# Fitting a two-helix binding surface to the Vsr endonuclease

The starting design is an 88-residue minibinder that lays two helices against Vsr, a bacterial DNA mismatch endonuclease.

Target sequence: MNTGPERKVRSILHRMGYRFRLHRKDLPGKPDIILPKYETVVFVHGCFWHRHKGCKDATLPKTRQNFWGNKLEGNVTRDRAKERALRKLKWRVIIVWECETKNLEKISVRLRNLLAPRRLLQF

Starting binder sequence: MKKLSEEELKEFVLSMRALRKHFRERGMSDREISSLMQQLVMLYLSENPELADVEKIKRAYLDKDGNIVVYYKDGTKRRIYIGELAKQ

Here is the predicted structure of the unmutated complex.
């Protein structure tokens, strides 16, 4: 599904000169954005739908908590499984939350840093 | 086989209304709430394919009377009436 936050992330990546693809049916989890050159996939998650921890946009209503809790917990479990499967296939997994796309400068810096060329500075 | 029960659809409508009220009270904009509600309606339809083929849908939303309004990619529009469920 093509969402506004997803379009924002794609626009940022395009403006920074990154080449990406939107379709790889053979990958677990059907990542929203795939950057093959960087062996990286990006998921753009709605904060409520994927239960963004600590986010005001992911809180549950006082009523009907069982309905929403049950519906959303399956998503979190599936998210974890998708990430593990992709990492076993040696893909780096980046999660971009919908709320993060509200500050385009900040998310741009984060993506540039995550996709920066490997350096000899660990440890 | 069986259609979705009236109780299941009522639960969906009440849960959507509770969620809308919750985020409105927390200051989420009407535009953001509408976007979230539409995403949830699309999920509901994907979980209940007897209601609509989501691959053909451009967008859908829940109207104030509890009906799902569907706009198809071919430009047609359909209203799915939730209140008429268990006619057995």
């Amino acid at each position: 599904m093509n969402t506004g936050p997803e379009r924002k992330v794609r626009s940022i990546l395009h403006r920074m000169g990154y080449r990406f693809r939107l379709h790889r049916k053979d990958l677990p989890g059907k990542p929203d954005i795939i950057l093959p050159k960087y062996e990286t996939v990006v998921f753009v998650h709605g904060c409520f739908w994927h239960r963004h921890k600590g986010c005001k946009d992911a809180t549950l209503p006082k009523t009907r908590q069982n309905f929403w809790g049950n519906k959303l917990e399956g998503n979190v479990t599936r998210d974890r499984a998708k990430e593990r499967a992709l990492r076993k296939l040696k893909w780096r997994v980046i999660i971009v939350w919908e709320c993060e796309t509200k500050n385009l400068e900040k998310i741009s810096v984060r993506l540039r840093n995550l996709l920066a060329p490997r350096r000899l500075l660990q440890f | 086989m069986k259609k979705l029960s009236e109780e299941e659809l009522k639960e969906f409508v009440l849960s959507m209304r509770a969620l809308r009220k919750h985020f409105r009270e927390r200051g989420m904009s009407d535009r953001e709430i509408s976007s979230l509600m539409q995403q949830l309606v699309m999920l509901y339809l994907s979980e209940n394919p007897e209601l609509a083929d989501v691959e053909k849908i451009k967008r859908a939303y829940l109207d104030k009377d509890g009906n799902i309004v569907v706009y198809y990619k071919d430009g047609t529009k359909r209203r799915i009436y939730i209140g008429e469920l268990a006619k057995q």

The binder's helix 1 runs past the target's R64, F67 and W68, then reaches a target loop carrying D57, T59, L60 and P61. Helix 2 covers the target's aromatic F48 and W49, flanked by salt bridges to two target lysines, K71 and K102.

Structures and binding changes alike reflect a computer model's view of each variant's interface, and none is measured. Each candidate adds mutations to the working design, the best binder so far, and is compared with it.

## Along helix 1 and the edges of helix 2

Problem: What happens when the binder takes H to Q at position 22, E to S at position 32 and L to M at position 43?

Solution: Predicted binding is much weaker. On helix 1, H22 hydrogen-bonds to the target's T59 and rests against L60 and P61. On helix 2, E32 pairs with target K102 and L43 touches target W49. The candidate cannot be placed reliably, so its new contacts are unknown, and no single mutation can take the blame.

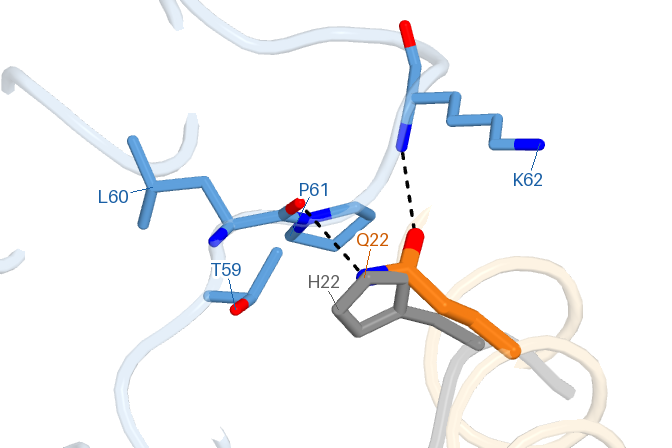
H to Q at position 22 beside target T59, L60, P61 and K62, with the old side chain gray, the new one orange and target residues blue. Here and below, any dashes link polar atoms that lie close in one sampled model; only those that persist from model to model count as bonds in the text.

Problem: How does helix 1 respond to A to R at position 18?

Solution: The candidate is predicted to bind more weakly. The binder's A18 only grazes target P61, T63 and R64. There is no dependable structure with arginine here, but a long, positive side chain may crowd that loop or repel R64.

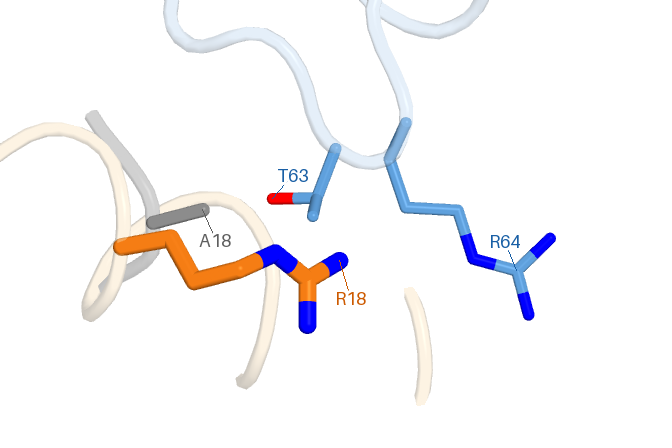
A to R at position 18, near target T63 and R64.

Problem: What comes of pairing S to D at position 15 with E to D at position 47?

Solution: Predicted binding weakens. The binder's S15 nestles among target R64, F67 and W68, with a backbone hydrogen bond to W68, while its E47 forms the salt bridge to target K71. How the candidate docks is uncertain. Burying a charge beside aromatic rings could be costly, though the two mutations are not separated here.

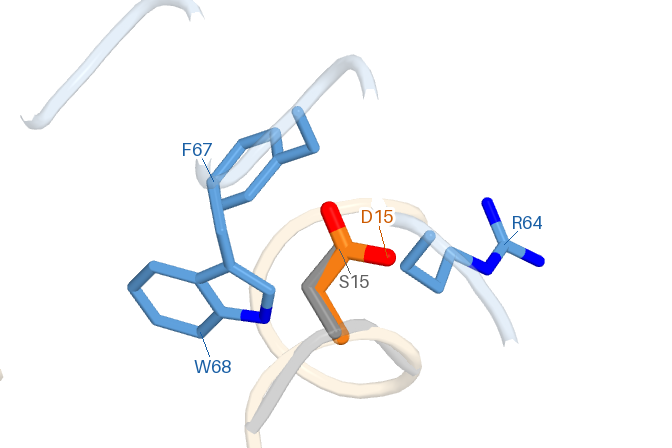
S to D at position 15, overlaid on the earlier design's pose, with target R64, F67 and W68.

Problem: How does helix 1 fare with L to F at position 14, S to A at position 15 and F to L at position 23?

Solution: Together they give weaker predicted binding. In the working design, L14 leans on target R64, S15 sits against target W68, and F23 meets target F48 and D57. The mutations add bulk, remove a hydroxyl and remove a ring, respectively. Without a trustworthy arrangement of the complex, it is unclear which matters.

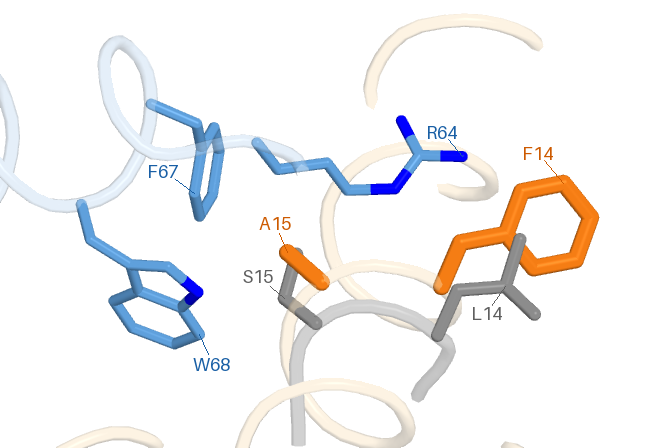
S to A at position 15 and L to F at position 14, with target R64, F67 and W68.

Problem: What does M to Q at position 16 do on its own?

Solution: Binding is predicted to be weaker. The binder's M16 lies against the ring of target W68. Glutamine has a similar length but ends in a polar amide, which probably suits that surface less well. The model finds no convincing placement to confirm this.

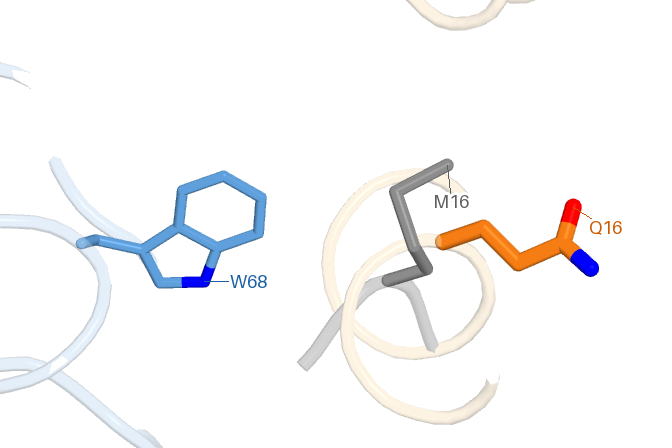
M to Q at position 16, next to target W68.

Problem: What about E to Y at position 47, on helix 2?

Solution: Predicted binding drops, and the starting sequence remains the working design. Tyrosine lacks the negative charge that lets the binder's E47 pair with target K71. Losing that salt bridge is a plausible cause, although where the tyrosine ends up is unresolved.

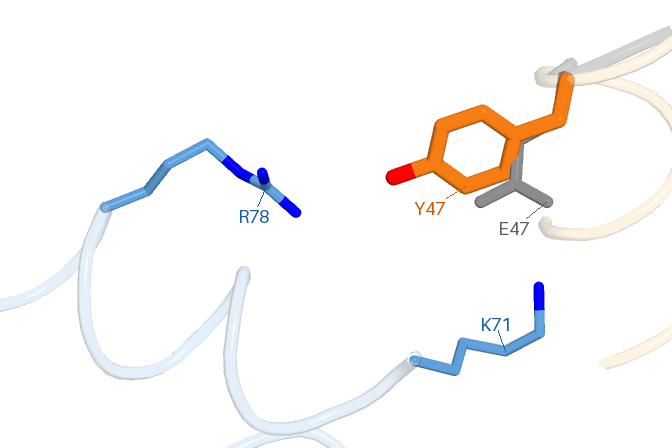
E to Y at position 47, overlaid on the earlier design's pose, with target K71 and R78.

## Around the target's aromatic patch

Problem: What follows from L to A at position 40, on helix 2?

Solution: Predicted binding is much stronger, and this candidate becomes the working design. The binder's L40 presses on target F48, W49 and W68, whereas A40 touches only W49. Its neighbours gain contacts: L36 now meets target W49, and Q39 hydrogen-bonds to it. On helix 1, A18 settles against target R64 while E11 loses its hold on that arginine. The smaller side chain probably lets helix 2 seat better on the aromatic patch.

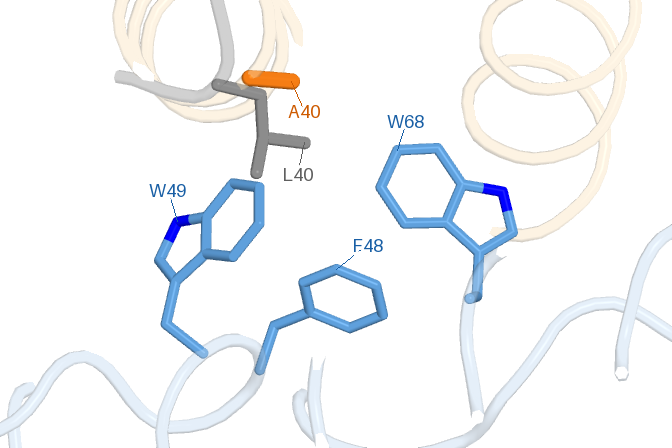
L to A at position 40, facing target F48, W49 and W68.

Problem: With A40 in place, what is the effect of L to D at position 14, F to R at position 23 and M to W at position 42?

Solution: The model predicts far weaker binding. The binder's D14 gains a salt bridge to target R64, R23 hydrogen-bonds to the backbone of target D57 and T59, and W42 touches target M1 as the methionine does. However, position 23 no longer covers target F48. The new polar bonds may not repay the lost hydrophobic packing, though any of the three mutations could contribute.

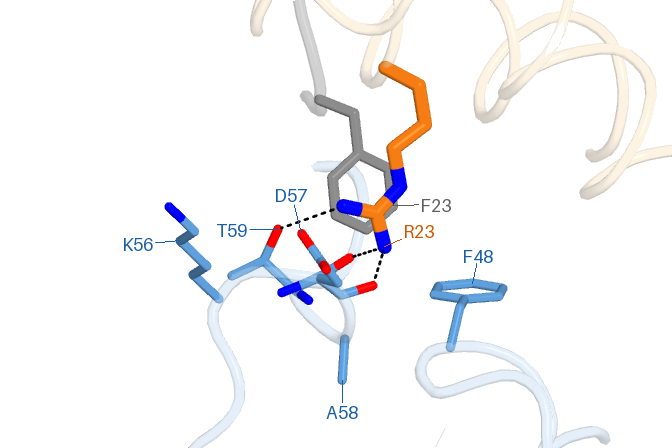
F to R at position 23, with target F48 and the stretch from K56 to T59.

Problem: How does A to F at position 40 change things?

Solution: Predicted binding falls sharply. The binder's F40 reaches target F48, W68 and L72 as well as W49. Over on helix 1, E11 regains its salt bridge to target R64, but S15 and A18 lose contact with that arginine, and S15 loses its backbone hydrogen bond to target W68. Alanine outperforms both leucine and phenylalanine here, suggesting that bulk props the binder out of its best fit.

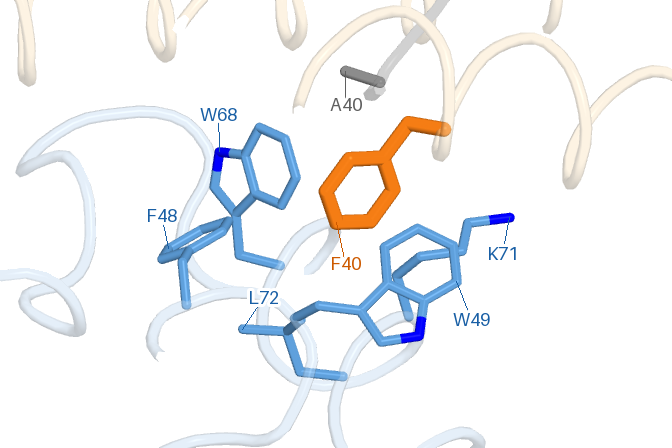
A to F at position 40, among target F48, W49, W68, K71 and L72.

Problem: What does Q to H at position 39 do to helix 2?

Solution: Predicted binding is about the same, so the working design keeps Q39. Both side chains lie against target W49, but only glutamine hydrogen-bonds to it. Either that bond adds little or the histidine ring makes up for it.

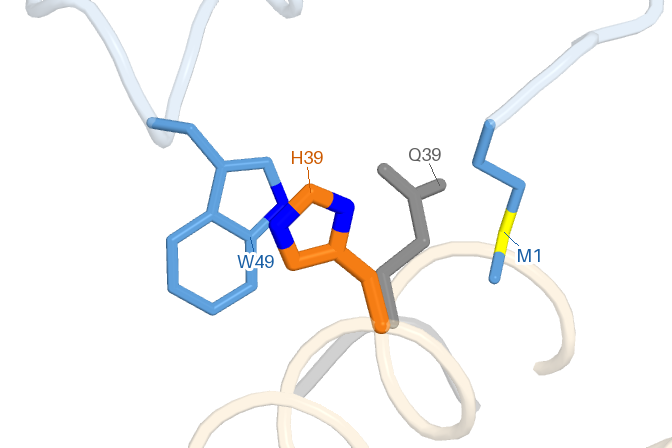
Q to H at position 39, with target M1 and W49.

## The target's loop and its neighbouring helix

Problem: Where do H to L at position 22 and L to I at position 43 lead?

Solution: They lead to weaker predicted binding. The binder's H22 hydrogen-bonds to target T59 and the backbone of L60, while L22 keeps only a contact with P61. Nearby, binder L19 loses target P61 and binder F23 loses target F48 and D57, although the binder's E11 and R26 gain polar contacts. Since I43 still touches target W49, the lost loop bonds are the likelier cause.

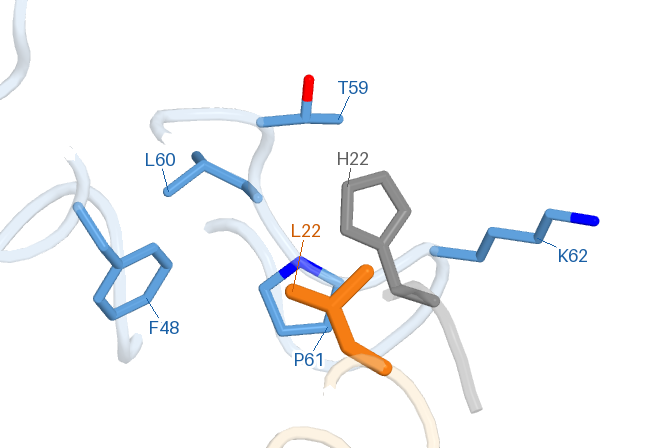
H to L at position 22, with target F48 and the stretch from T59 to K62.

Problem: How does M to L at position 16 compare with the working design?

Solution: There is little change in predicted binding, and M16 stays. Leucine rests on target W68 just as methionine does, while target R64 trades its contact with binder A18 for a salt bridge with binder E11. Given the earlier glutamine result, this position seems to care more about hydrophobicity than exact shape.

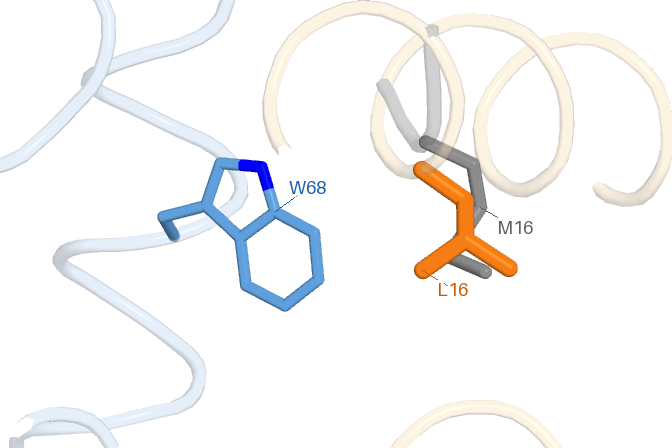
M to L at position 16, beside target W68.

Problem: What results from F to A at position 12 together with E to D at position 47?

Solution: Predicted binding is stronger, and both mutations join the working design. On helix 1, F12 only brushes target F67, whereas A12 sits against it. On helix 2, D47 keeps the salt bridge to target K71 with a shorter reach.

Elsewhere, binder E11 pairs with target R64, and binder R26 leaves target T59 for a salt bridge with D57, which binder F23 stops touching. Shorter side chains may allow a closer fit, but neither mutation can be credited alone. The result also hints that D15 is the trouble in the earlier candidate carrying D47.

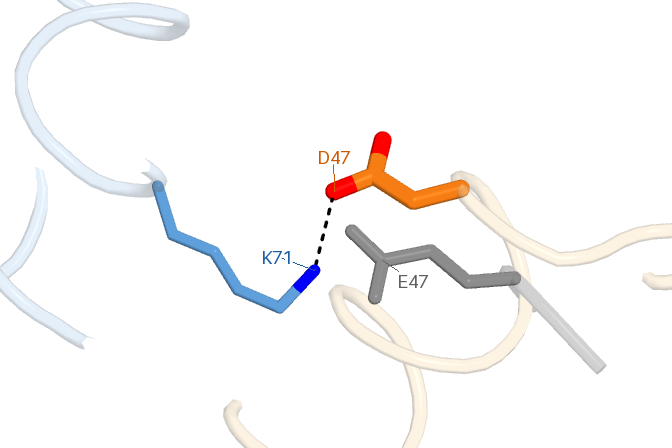
E to D at position 47, with target K71.

## Helix 2 over the target's W49

Problem: Now that the binder carries A12 and D47, what does Q to H at position 39 do?

Solution: Predicted binding holds level, and the mutation is not kept. Once again, histidine gives up the hydrogen bond to target W49 while staying in contact with its ring.

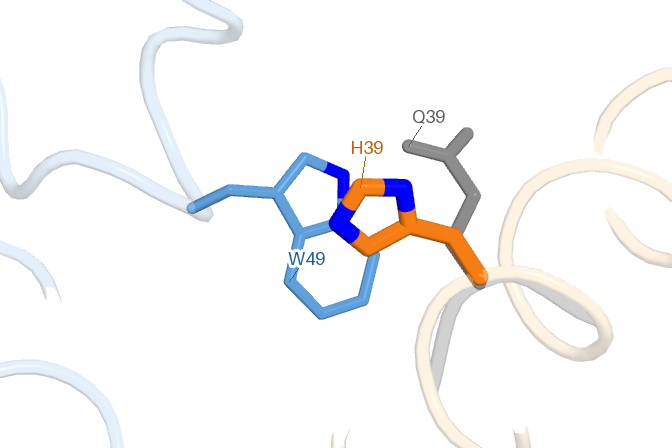
Q to H at position 39, next to target W49.

Problem: What if Q to H at position 39 comes with E to A at position 7 and L to M at position 36?

Solution: The candidate is predicted to bind more strongly, and all three mutations carry forward. The binder's L36 touches only target W49, but M36 spans F48 and W49, and binder H39 stays against the tryptophan. Position 7, on helix 1, has no lasting target contact either way, and binder E11 loses its salt bridge to target R64. A flexible methionine fitting across both rings is an appealing explanation, but no candidate tests it alone.

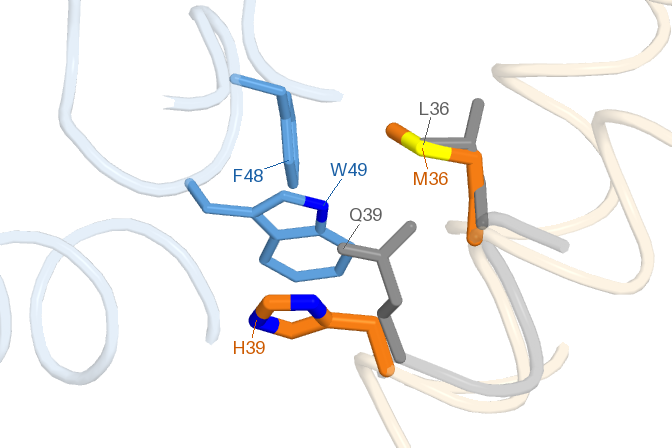
L to M at position 36 and Q to H at position 39, with target F48 and W49.

## Helix 1 and positions outside the interface

Problem: How do S to E at position 15 and H to Y at position 22 play out?

Solution: Predicted binding is weaker. The binder's E15 keeps the serine's contacts and adds a salt bridge to target R64, and binder E55 gains one to target K30. Binder Y22 still bonds to the backbone of target T59 but loses L60. Meanwhile, binder L14 slips off target R64, and binder R26 loses its packing and backbone bond with target D57. The larger side chains may disturb the fit of helix 1 more than the new charge pairs help it.

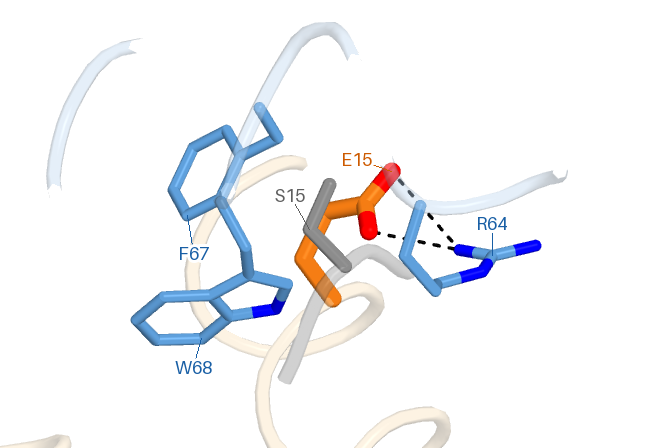
S to E at position 15, with target R64, F67 and W68.

Problem: What is the result of R to M at position 26 plus S to A at position 34?

Solution: Predicted binding barely moves, so the working design stands. The binder's M26 still touches target D57 but cannot make the arginine's salt bridge or backbone hydrogen bond. Position 34, on helix 2, makes no consistent contact in either form. The polar bonds to D57 appear dispensable, perhaps because water competes for them.

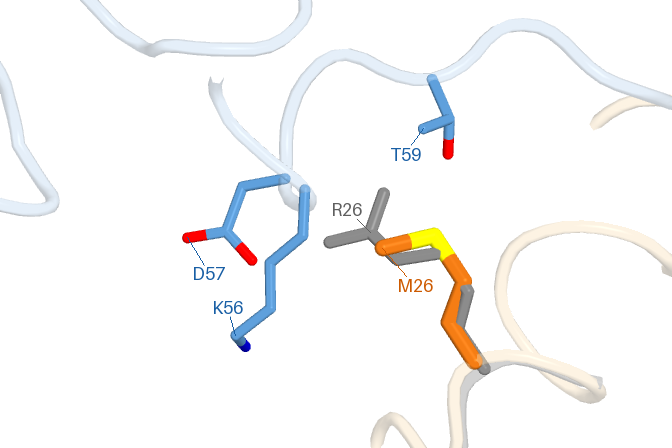
R to M at position 26, near target K56, D57 and T59.

Problem: What do S to T at position 5, R to F at position 17 and V to A at position 54 change?

Solution: They leave predicted binding essentially unchanged, and none is adopted. Binder positions 5 and 54 lie in loops, and position 17 is on helix 1. None engages the target steadily before or after mutation, which fits the neutral result.

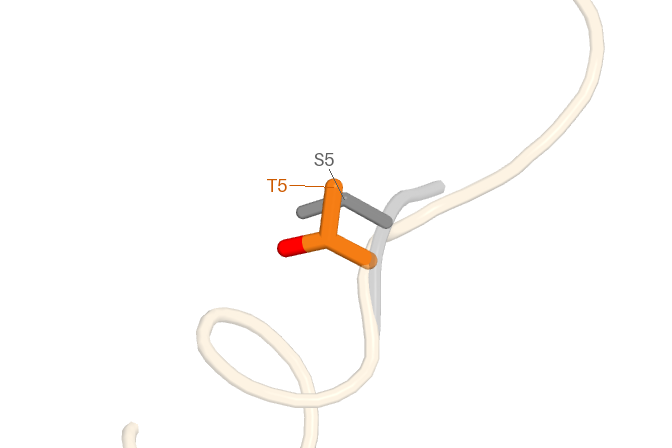
S to T at position 5, with no target residue close enough to draw.

Problem: How does helix 1 take L to F at position 19 and H to N at position 22?

Solution: Predicted binding is far weaker. The binder's L19 fits among target F48, P61 and W68, while its H22 holds the target loop at T59, L60 and P61. Phenylalanine may be too large for that space, and asparagine too short to reach the loop. Both ideas are tentative because the model cannot settle on how this candidate sits.

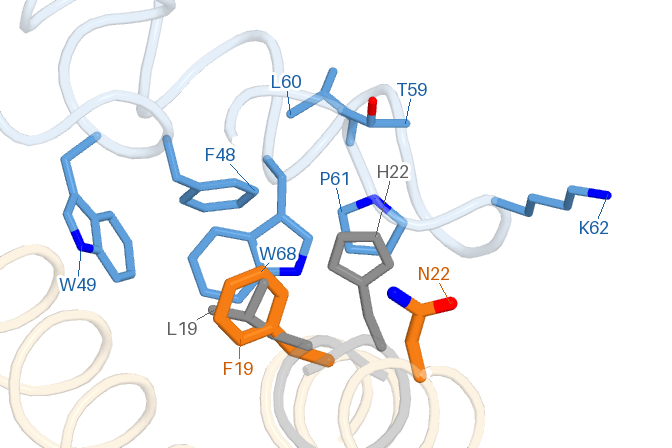
L to F at position 19 and H to N at position 22, with target F48, W49, W68 and the stretch from T59 to K62.

## What Vsr wants from a binder

The best design overall has this sequence: MKKLSEAELKEAVLSMRALRKHFRERGMSDREISSMMQHAVMLYLSDNPELADVEKIKRAYLDKDGNIVVYYKDGTKRRIYIGELAKQ

It carries E to A at position 7, F to A at position 12, L to M at position 36, Q to H at position 39, L to A at position 40 and E to D at position 47. Its predicted binding is much stronger than the starting design's, and its interface is modelled with confidence.

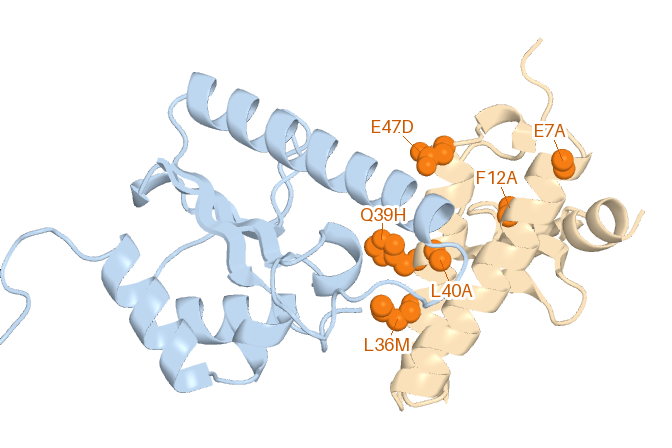
The whole final complex, with the target pale blue, the binder pale orange and the side chains that differ from the start as orange spheres.

The predictions favor a binder that lies close against the target's aromatic F48, W49, F67 and W68. On helix 2, the clearest preference is for a small alanine at position 40, ahead of leucine or phenylalanine. Around it, the best design covers target W49 with M36, H39 and L43, although glutamine does about as well at position 39. An acidic residue at position 47 supplies a partner for target K71.

On helix 1, the favored pattern is small side chains at positions 12, 15 and 18, methionine or leucine at 16, and hydrophobic L19 and F23 over target F48. Histidine at 22 holds the target's loop. Every candidate that replaces S15, H22 or F23 has weaker predicted binding, though always alongside other mutations. Position 26 appears more tolerant.

The predictions argue against bulk at position 40, arginine at 18, glutamine at 16 and tyrosine at 47. They also caution against chasing extra salt bridges or contacts when these come at the expense of how the two helices sit on the target.